Side-chain replacements in a minibinder against a bacterial SCP2 domain-containing protein

Target, a bacterial SCP2 domain-containing protein: MERFRKYLGMDINLENVSNQQRLEAFGIACRYAPDPPEDFDEFEFGTDFAGQDNIVITVTVELGKIKKIMFGVADAEDPDIIRSLTGPQLNAFLSKKGDQLVGFFDYITG

Starting binder: MSPEEFLERAVPLAERVVVEVMKRLFGRDVSPEDFEIDAKQRGNRVLVEIYYGGFEFLLFIRPEGDKLKPKVRVEEYELQ

The two are predicted to dock like this:
Amino acid sequence: MERFRKYLGMDINLENVSNQQRLEAFGIACRYAPDPPEDFDEFEFGTDFAGQDNIVITVTVELGKIKKIMFGVADAEDPDIIRSLTGPQLNAFLSKKGDQLVGFFDYITG
Amino acid sequence: MSPEEFLERAVPLAERVVVEVMKRLFGRDVSPEDFEIDAKQRGNRVLVEIYYGGFEFLLFIRPEGDKLKPKVRVEEYELQ
């Protein structure tokens, strides 16, 4: 999580976040983007890391700035509920995918 | 619906949703009177933050027809 603190306070590049082909190169799909960009909402990104249990990235924004980044798993009964990964699960995920995720965040904030 | 009506409906909905989530996902019976709640309205969204014990909830609530639709994010952190 420390590697992702530098994105807090950055603007999201709306053209880049809507470029599905480029996101797919990171193994990521935008599932939800605010429309219009509201002052307080979130972006949701699905991952296609085969063998991963529906890992979702949520990017909370306030006044167009990134406020919070969360890696979680959607609930099987209600996909509108996302539960944050715990320490060991988060560490294992970031150990495998951290570099790819930095590239993704660089792209959507660039 | 008016901004005042939206906020008035959103907070009780958020409380009910947190009670349900705590019961179903974490096996805990909780009461809304124990929640620390902060709610903000921005445009056609209400953001409700609820803190209880070692849990933090973020609820994004928006209108969908004549109903309110919540999205729920929950973090559990260990208390020491």
């Amino acid at each position: 999580m420390e590697r992702f603190r530098k994105y807090l306070g950055m603007d999201i590049n709306l053209e880049n976040v809507s470029n599905q082909q480029r996101l797919e190169a990171f193994g990521i799909a935008c599932r939800y983007a605010p429309d219009p960009p509201e002052d307080f909402d979130e972006f949701e990104f699905g991952t296609d890391f085969a063998g991963q249990d529906n890992i979702v990235i949520t990017v909370t924004v306030e006044l167009g700035k990134i406020k919070k980044i969360m890696f979680g798993v959607a609930d099987a009964e209600d996909p509108d509920i996302i539960r944050s990964l715990t320490g060991p699960q988060l560490n294992a995920f970031l150990s495998k995918k951290g570099d790819q995720l930095v590239g993704f965040f660089d792209y959507i904030t660039g | 619906m008016s901004p005042e009506e939206f906020l008035e409906r959103a907070v009780p909905l958020a409380e009910r949703v947190v009670v349900e989530v705590m019961k179903r996902l974490f096996g805990r019976d909780v009461s809304p009177e124990d929640f620390e709640i902060d709610a903000k309205q921005r445009g056609n969204r209400v953001l409700v933050e609820i803190y209880y014990g070692g849990f933090e909830f973020l609820l994004f609530i928006r209108p969908e027809g004549d109903k309110l639709k919540p999205k729920v994010r929950v973090e559990e952190y260990e208390l020491q």

All structures and binding effects described here were computed predictions, not laboratory measurements.

As a variant of the starting design, the L25R/V46A/E75F/E76Q mutant was a stronger predicted binder. In the binder's first helix, L25 had only grazed the target, whereas R25 formed salt bridges with target D75, E77 and D78 and lay against I81. Binder R24 lost its own salt bridges there, and A46 made little contact. The binder's fourth strand slid along the target: Q76 lost the glutamate's salt bridge to target R83 but took over from binder V74 the backbone hydrogen bonds to target I82 and S84. Position 75 traded a salt bridge with target K68 for packing against T58, M70 and I82, a largely nonpolar patch that plausibly suited an aromatic ring. The contributions could not be separated, and all four replacements were kept in the reference, the best design so far.

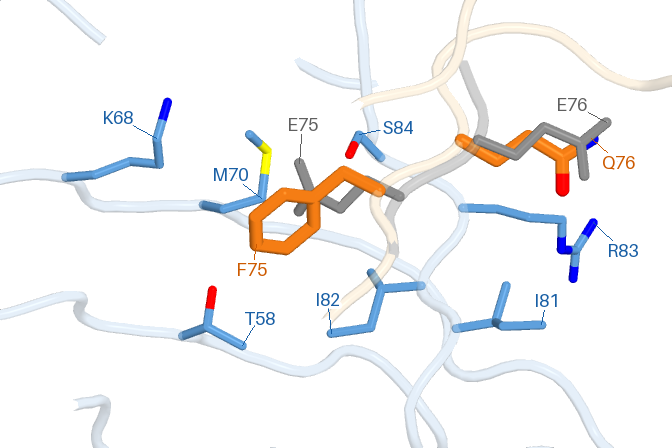
E75F and E76Q near target K68, M70, I82 and S84, with the old binder laid onto the new pose, old side chains gray, new ones orange and target residues blue. Each close-up shows one of several predicted models, with close polar atoms joined by dashes; the text goes by what most predictions agree on, which may be fewer bonds.

With R25K/L47F/F60L, the binder was predicted to hold the target more loosely. K25 kept the salt bridges to target D75 and E77 but lost D78 and I81. On the third strand, L60 no longer reached target E42 and T60, although F47 on the second strand picked up target T60 and K67. Conserving charge and hydrophobicity was apparently insufficient, and the reference stayed.

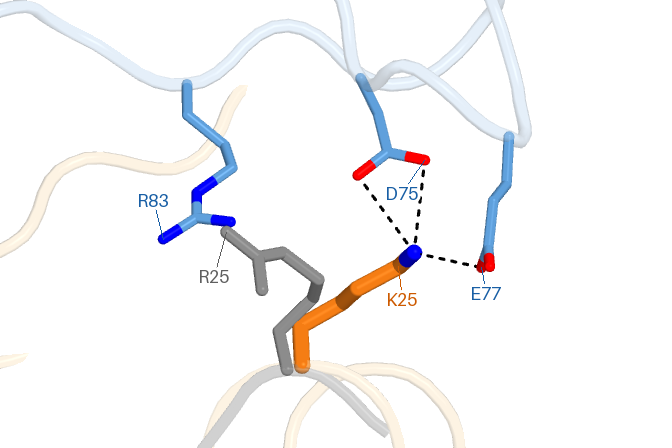
R25K with target D75, E77 and R83.

Relative to the reference, F60W/R73M/V74W made a far poorer predicted binder. On the fourth strand, R73 had formed salt bridges with target E42 and E44 and hydrogen bonds to the backbone of P79 and D80. Uncharged M73 lay against target M70, I82 and S84 instead, while W74 returned to the starting design's backbone pairing and W60 lost target T60. The arginine may have helped hold the strand in its new register.

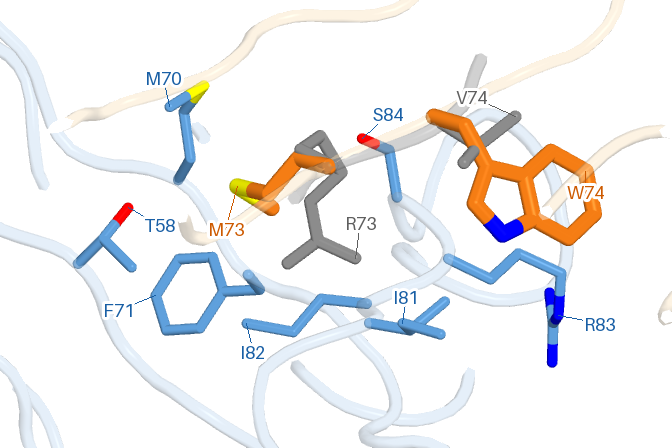
R73M and V74W near target M70, I82, R83 and S84.

The A10S/D38E/Q41V variant was a stronger binder in the prediction and became the reference. Binder positions 10, in the first helix, and 38, in the first strand, had no persistent target contact before or after, and V41 merely brushed target F40, as the glutamine had. Elsewhere, binder R42 gained packing against target E62 but lost D39, and binder L47 reached target K67. These small changes did not clearly explain the gain.

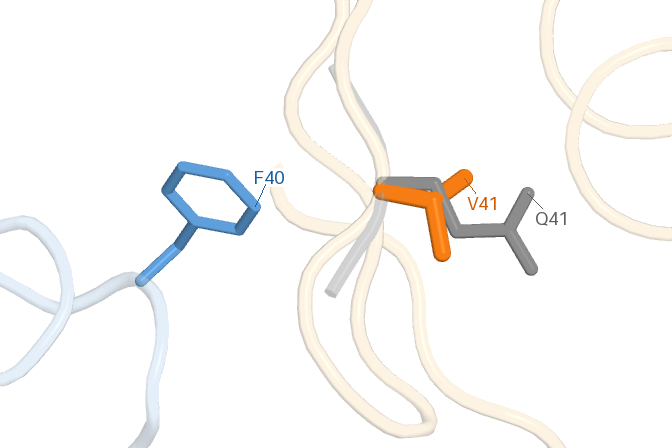
Q41V beside target F40.

Carrying K40D/A46S/R62L, the binder was modelled as binding far more loosely. On the first strand, K40 had rested on target F40 and paired with E62; the aspartate did neither, and its charge was a poor match for that glutamate. L62 lost the arginine's salt bridge to target E38, and S46 made no lasting contact. The pose shifted, and binder R25 left target D78 and I81.

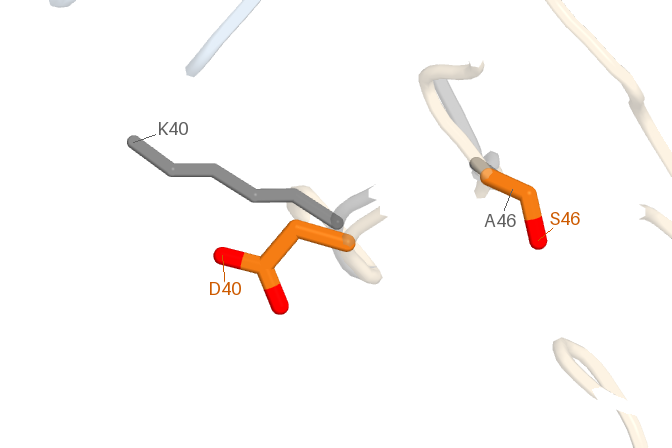
K40D and A46S, with no target residue near enough to draw.

Against the same reference, F26Y/R42E/E49S/V74L gave a far poorer computed binder. Binder R42, on the first strand, had paired with target E62 and packed against F40 and L63. Its replacement sat close to target E38 and D39, where charge repulsion was likely. Binder Y26 lost the packing against target I81, S49 lost the salt bridge to target K67, and L74 slipped back to the starting register.

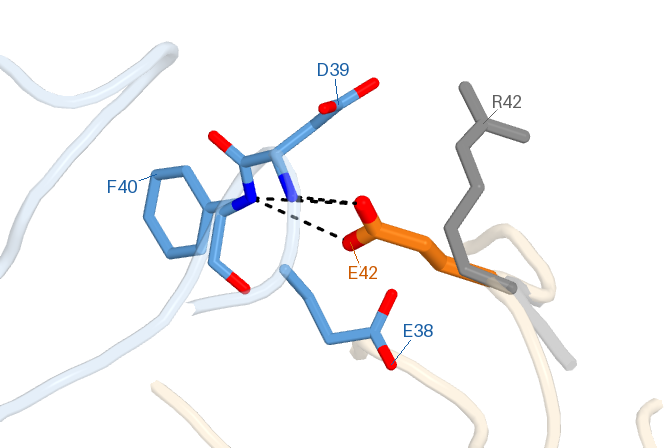
R42E with target E38, D39 and F40.

As a variant of the reference, R45L/A46S/F75M/Q76G was a weaker predicted binder. On the second strand, L45 exchanged a salt bridge with target E38 for packing against F40 and D41, while S46 remained peripheral. M75 kept target K68 and M70 but lost T58 and I82. In the shifted pose, G76 made none of the earlier backbone hydrogen bonds to target I82 and S84, perhaps because flexible glycine supports a strand poorly.

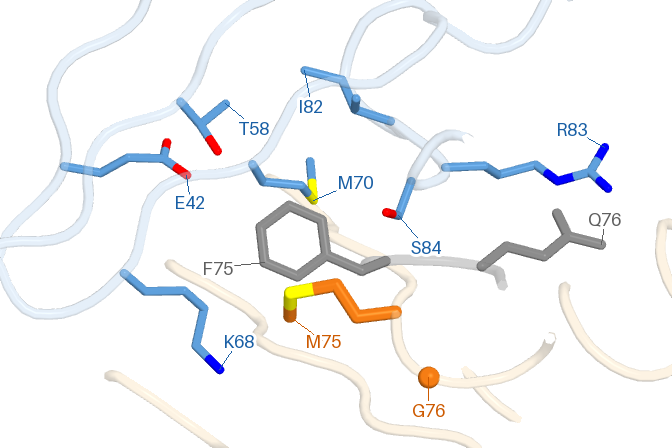
F75M and Q76G near target T58, K68, M70, I82 and S84.

With V41T/F60S/R73I/L79I, predicted binding was far looser. Binder F60 had covered target F40, D41 and T60, whereas the small serine offered only a hydrogen bond to target E42. I73 gave up the arginine's polar network and moved onto target M70 and I82, much as methionine had. Binder positions 41 and 79 lost only glancing contacts, making the other replacements the likelier causes.

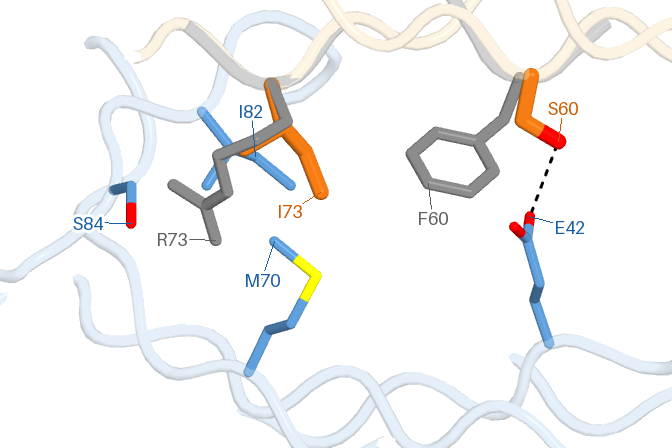
R73I and F60S with target E42, M70, I82 and S84.

Relative to the reference, F26M/Y77D made the design a far poorer binder in the model. In a binder loop, Y77 had lain across target M70, S84 and T86, and the short, charged aspartate kept none of this. In the helix, M26 lost target I81, as did its neighbour R25. Aromatic packing appeared useful at one or both of the replaced sites.

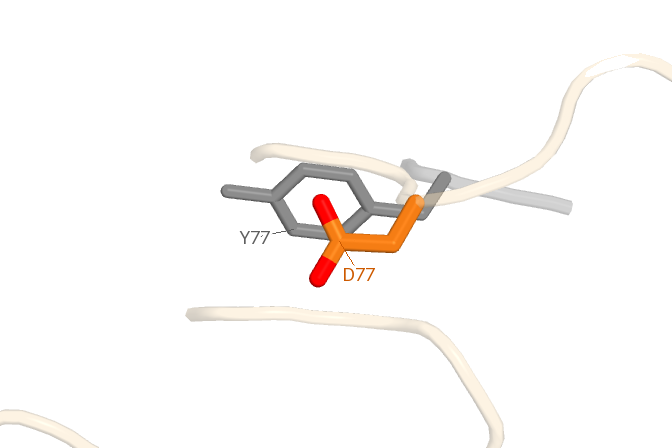
Y77D, with no target residue close enough to show.

The V41S/L47F/L58I/R62I mutant was predicted to be a far weaker binder. F47 touched target F40 and K67 just as leucine had, I58 gained packing against target K68, and S41 stayed marginal. I62 lost the salt bridge to target E38, binder R45 switched from target E38 to D41, and binder E49 parted from target K67. These changes did not readily account for so large a decline.

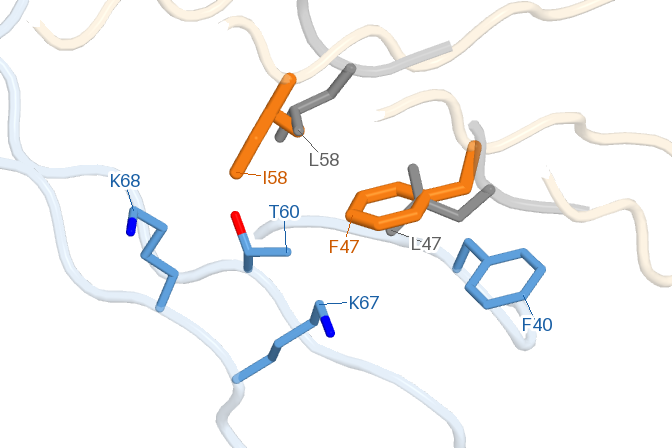
L47F and L58I near target F40, T60, K67 and K68.

With R45S/E49D, the binder was predicted to bind more tightly, and this mutant became the reference. R45 had reached target E38 and D39; the smaller serine sat against D39 and F40 and hydrogen-bonded to the F40 backbone. D49, also on the second strand, lost the salt bridge to target K67. Salt bridges to target E38 and D78 disappeared too, so these pairings seemed dispensable. A closer fit at the target backbone may have outweighed them, though R45S was not tested alone.

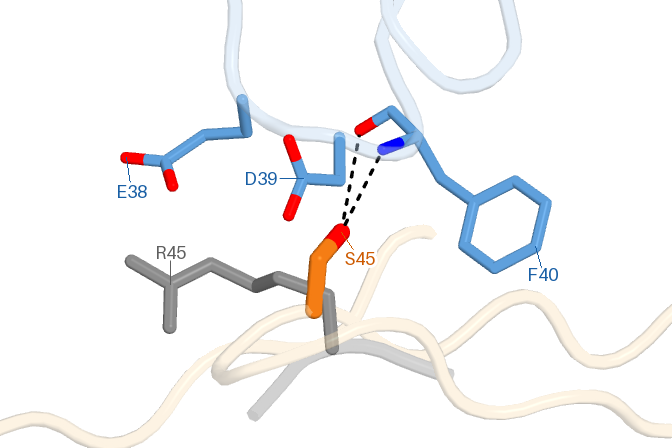
R45S beside target E38, D39 and F40.

Compared with this new reference, E56D/R73K/V74K made a far poorer predicted binder. Binder E56, on the third strand, had paired with target K68, R73 with target E42 and E44, and V74 had rested against target I81. The mutant could not be placed reliably, so its contacts were unknown. Possible liabilities included the shorter acid, lysine's more limited hydrogen bonding, and a charge at a nonpolar site.

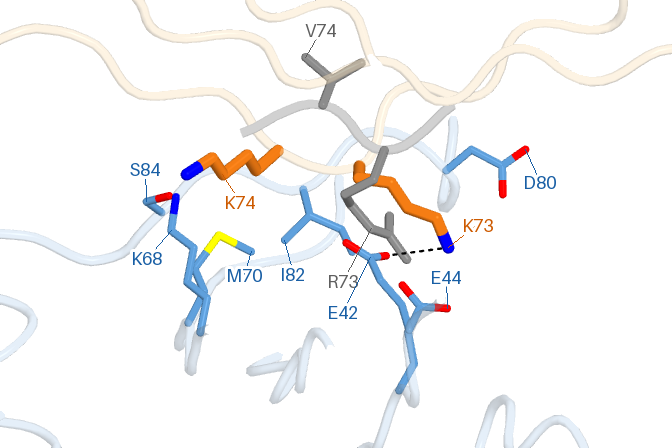
R73K and V74K with target E42, E44, D80 and I82.

As a variant of the reference, V41F/F60Q/R62I was a far weaker computed binder. Binder V41 had scarcely met target F40, F60 had spanned target F40, D41, E42 and T60, and R62 had leaned on target E38. Again no trustworthy pose emerged. Loss of the ring at position 60 was a plausible cause, but R62I had also appeared in an earlier unfavorable mutant.

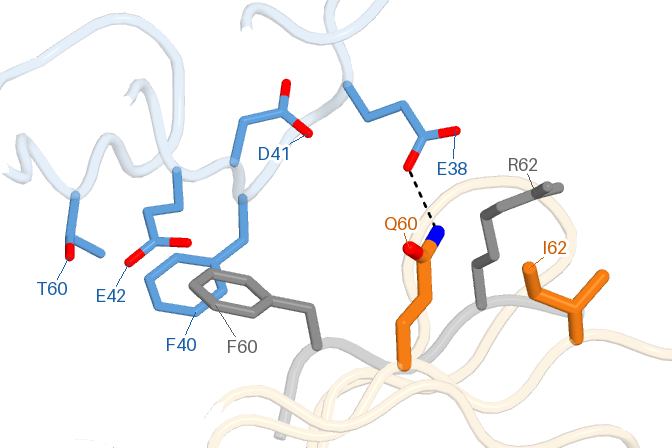
F60Q and R62I with target E38, F40, D41, E42 and T60.

Bearing S45A/R73E, the binder was expected to bind far more loosely. A45, lacking the hydroxyl, lost the hydrogen bond to target F40 and the surrounding packing. E73 brought a negative charge near target E42 and, in a shifted pose, engaged target K68, T58 and M70 instead. That new salt bridge to K68 apparently could not offset the losses, which included the helix's packing against target I81.

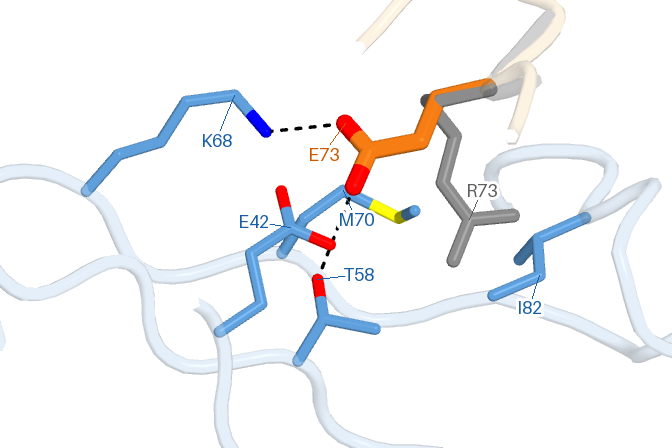
R73E near target E42, T58, K68 and M70.

Relative to the reference, R25K/K71E/Q76R produced a far poorer predicted binder. K25 paired with target D78 but surrendered the arginine's contacts with D75, E77 and I81. Binder position 71 had little contact either way, and R76 preserved the backbone bonds to target I82 and S84. The clearest loss was at position 25, although neither mutant containing R25K isolated its effect.

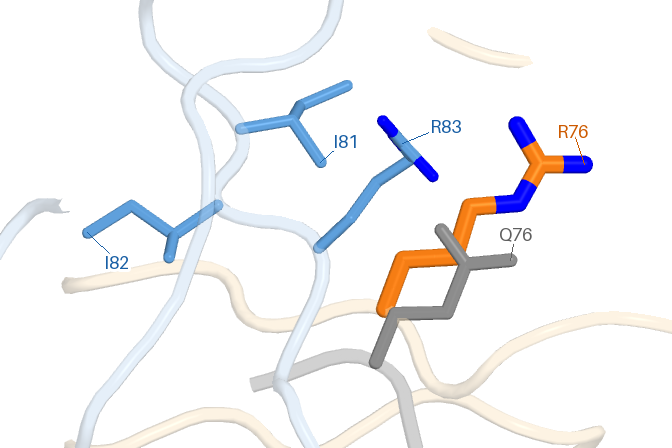
Q76R beside target I81, I82 and R83.

The V41M/A46M variant was a far weaker binder in the prediction. Both original residues had only skimmed target F40, and neither methionine made a stable contact. Farther away, binder R25 and F26 lost target I81, and binder R42 lost target L63. The longer side chains might have disturbed the binder's own packing, but their target contacts offered no explanation.

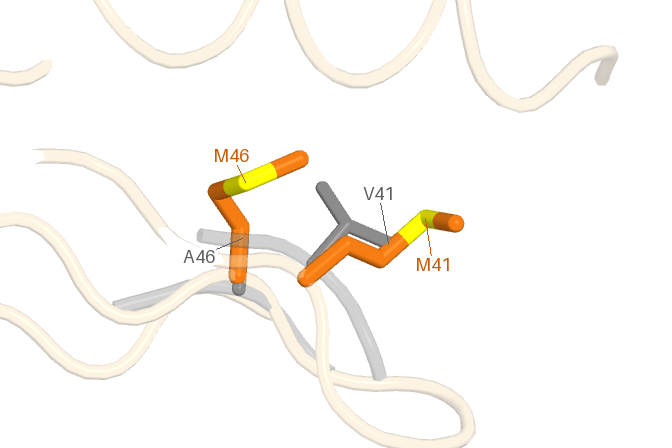
V41M and A46M, with no target residue within drawing range.

The best design overall was the reference established by R45S/E49D. It carried A10S, L25R, D38E, Q41V, R45S, V46A, E49D, E75F and E76Q, had a confidently modelled interface, and was predicted to bind far better than the start.

Final binder: MSPEEFLERSVPLAERVVVEVMKRRFGRDVSPEDFEIEAKVRGNSALVDIYYGGFEFLLFIRPEGDKLKPKVRVFQYELQ

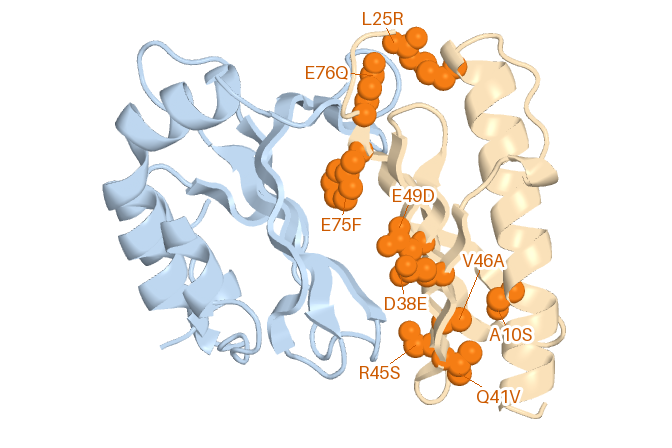
The whole final complex, with the target pale blue, the binder pale orange and side chains that differ from the start as orange spheres.

The predictions favored a binder strand paired through V74 and Q76 with the backbone of target D80, I82 and S84. Along it, they favored arginine at 73 facing target E42 and E44, phenylalanine at 75 on target T58, K68, M70 and I82, and tyrosine just beyond at 77 against target M70 and S84. In the helix, the preferred arrangement was R25 pairing with target D75 and E77 and joining binder F26 on target I81.

Around target F40, the predictions favored nonpolar binder residues L47 and F60, a small hydrogen-bonding side chain at 45, and positive charges at 40 and 42 for target E62. Binder E56 supplied an acidic partner for target K68.

They disfavored mutants with acids at binder positions 40, 42, 73 or 77, lysine for arginine at 25 or 73, glycine at 76, replacements of F26, F60, R62 or V74, or methionines at 41 and 46. Salt bridges were not all equally valuable, since some were lost as predicted binding improved. Because every mutant combined replacements, these preferences for individual positions remained inferences.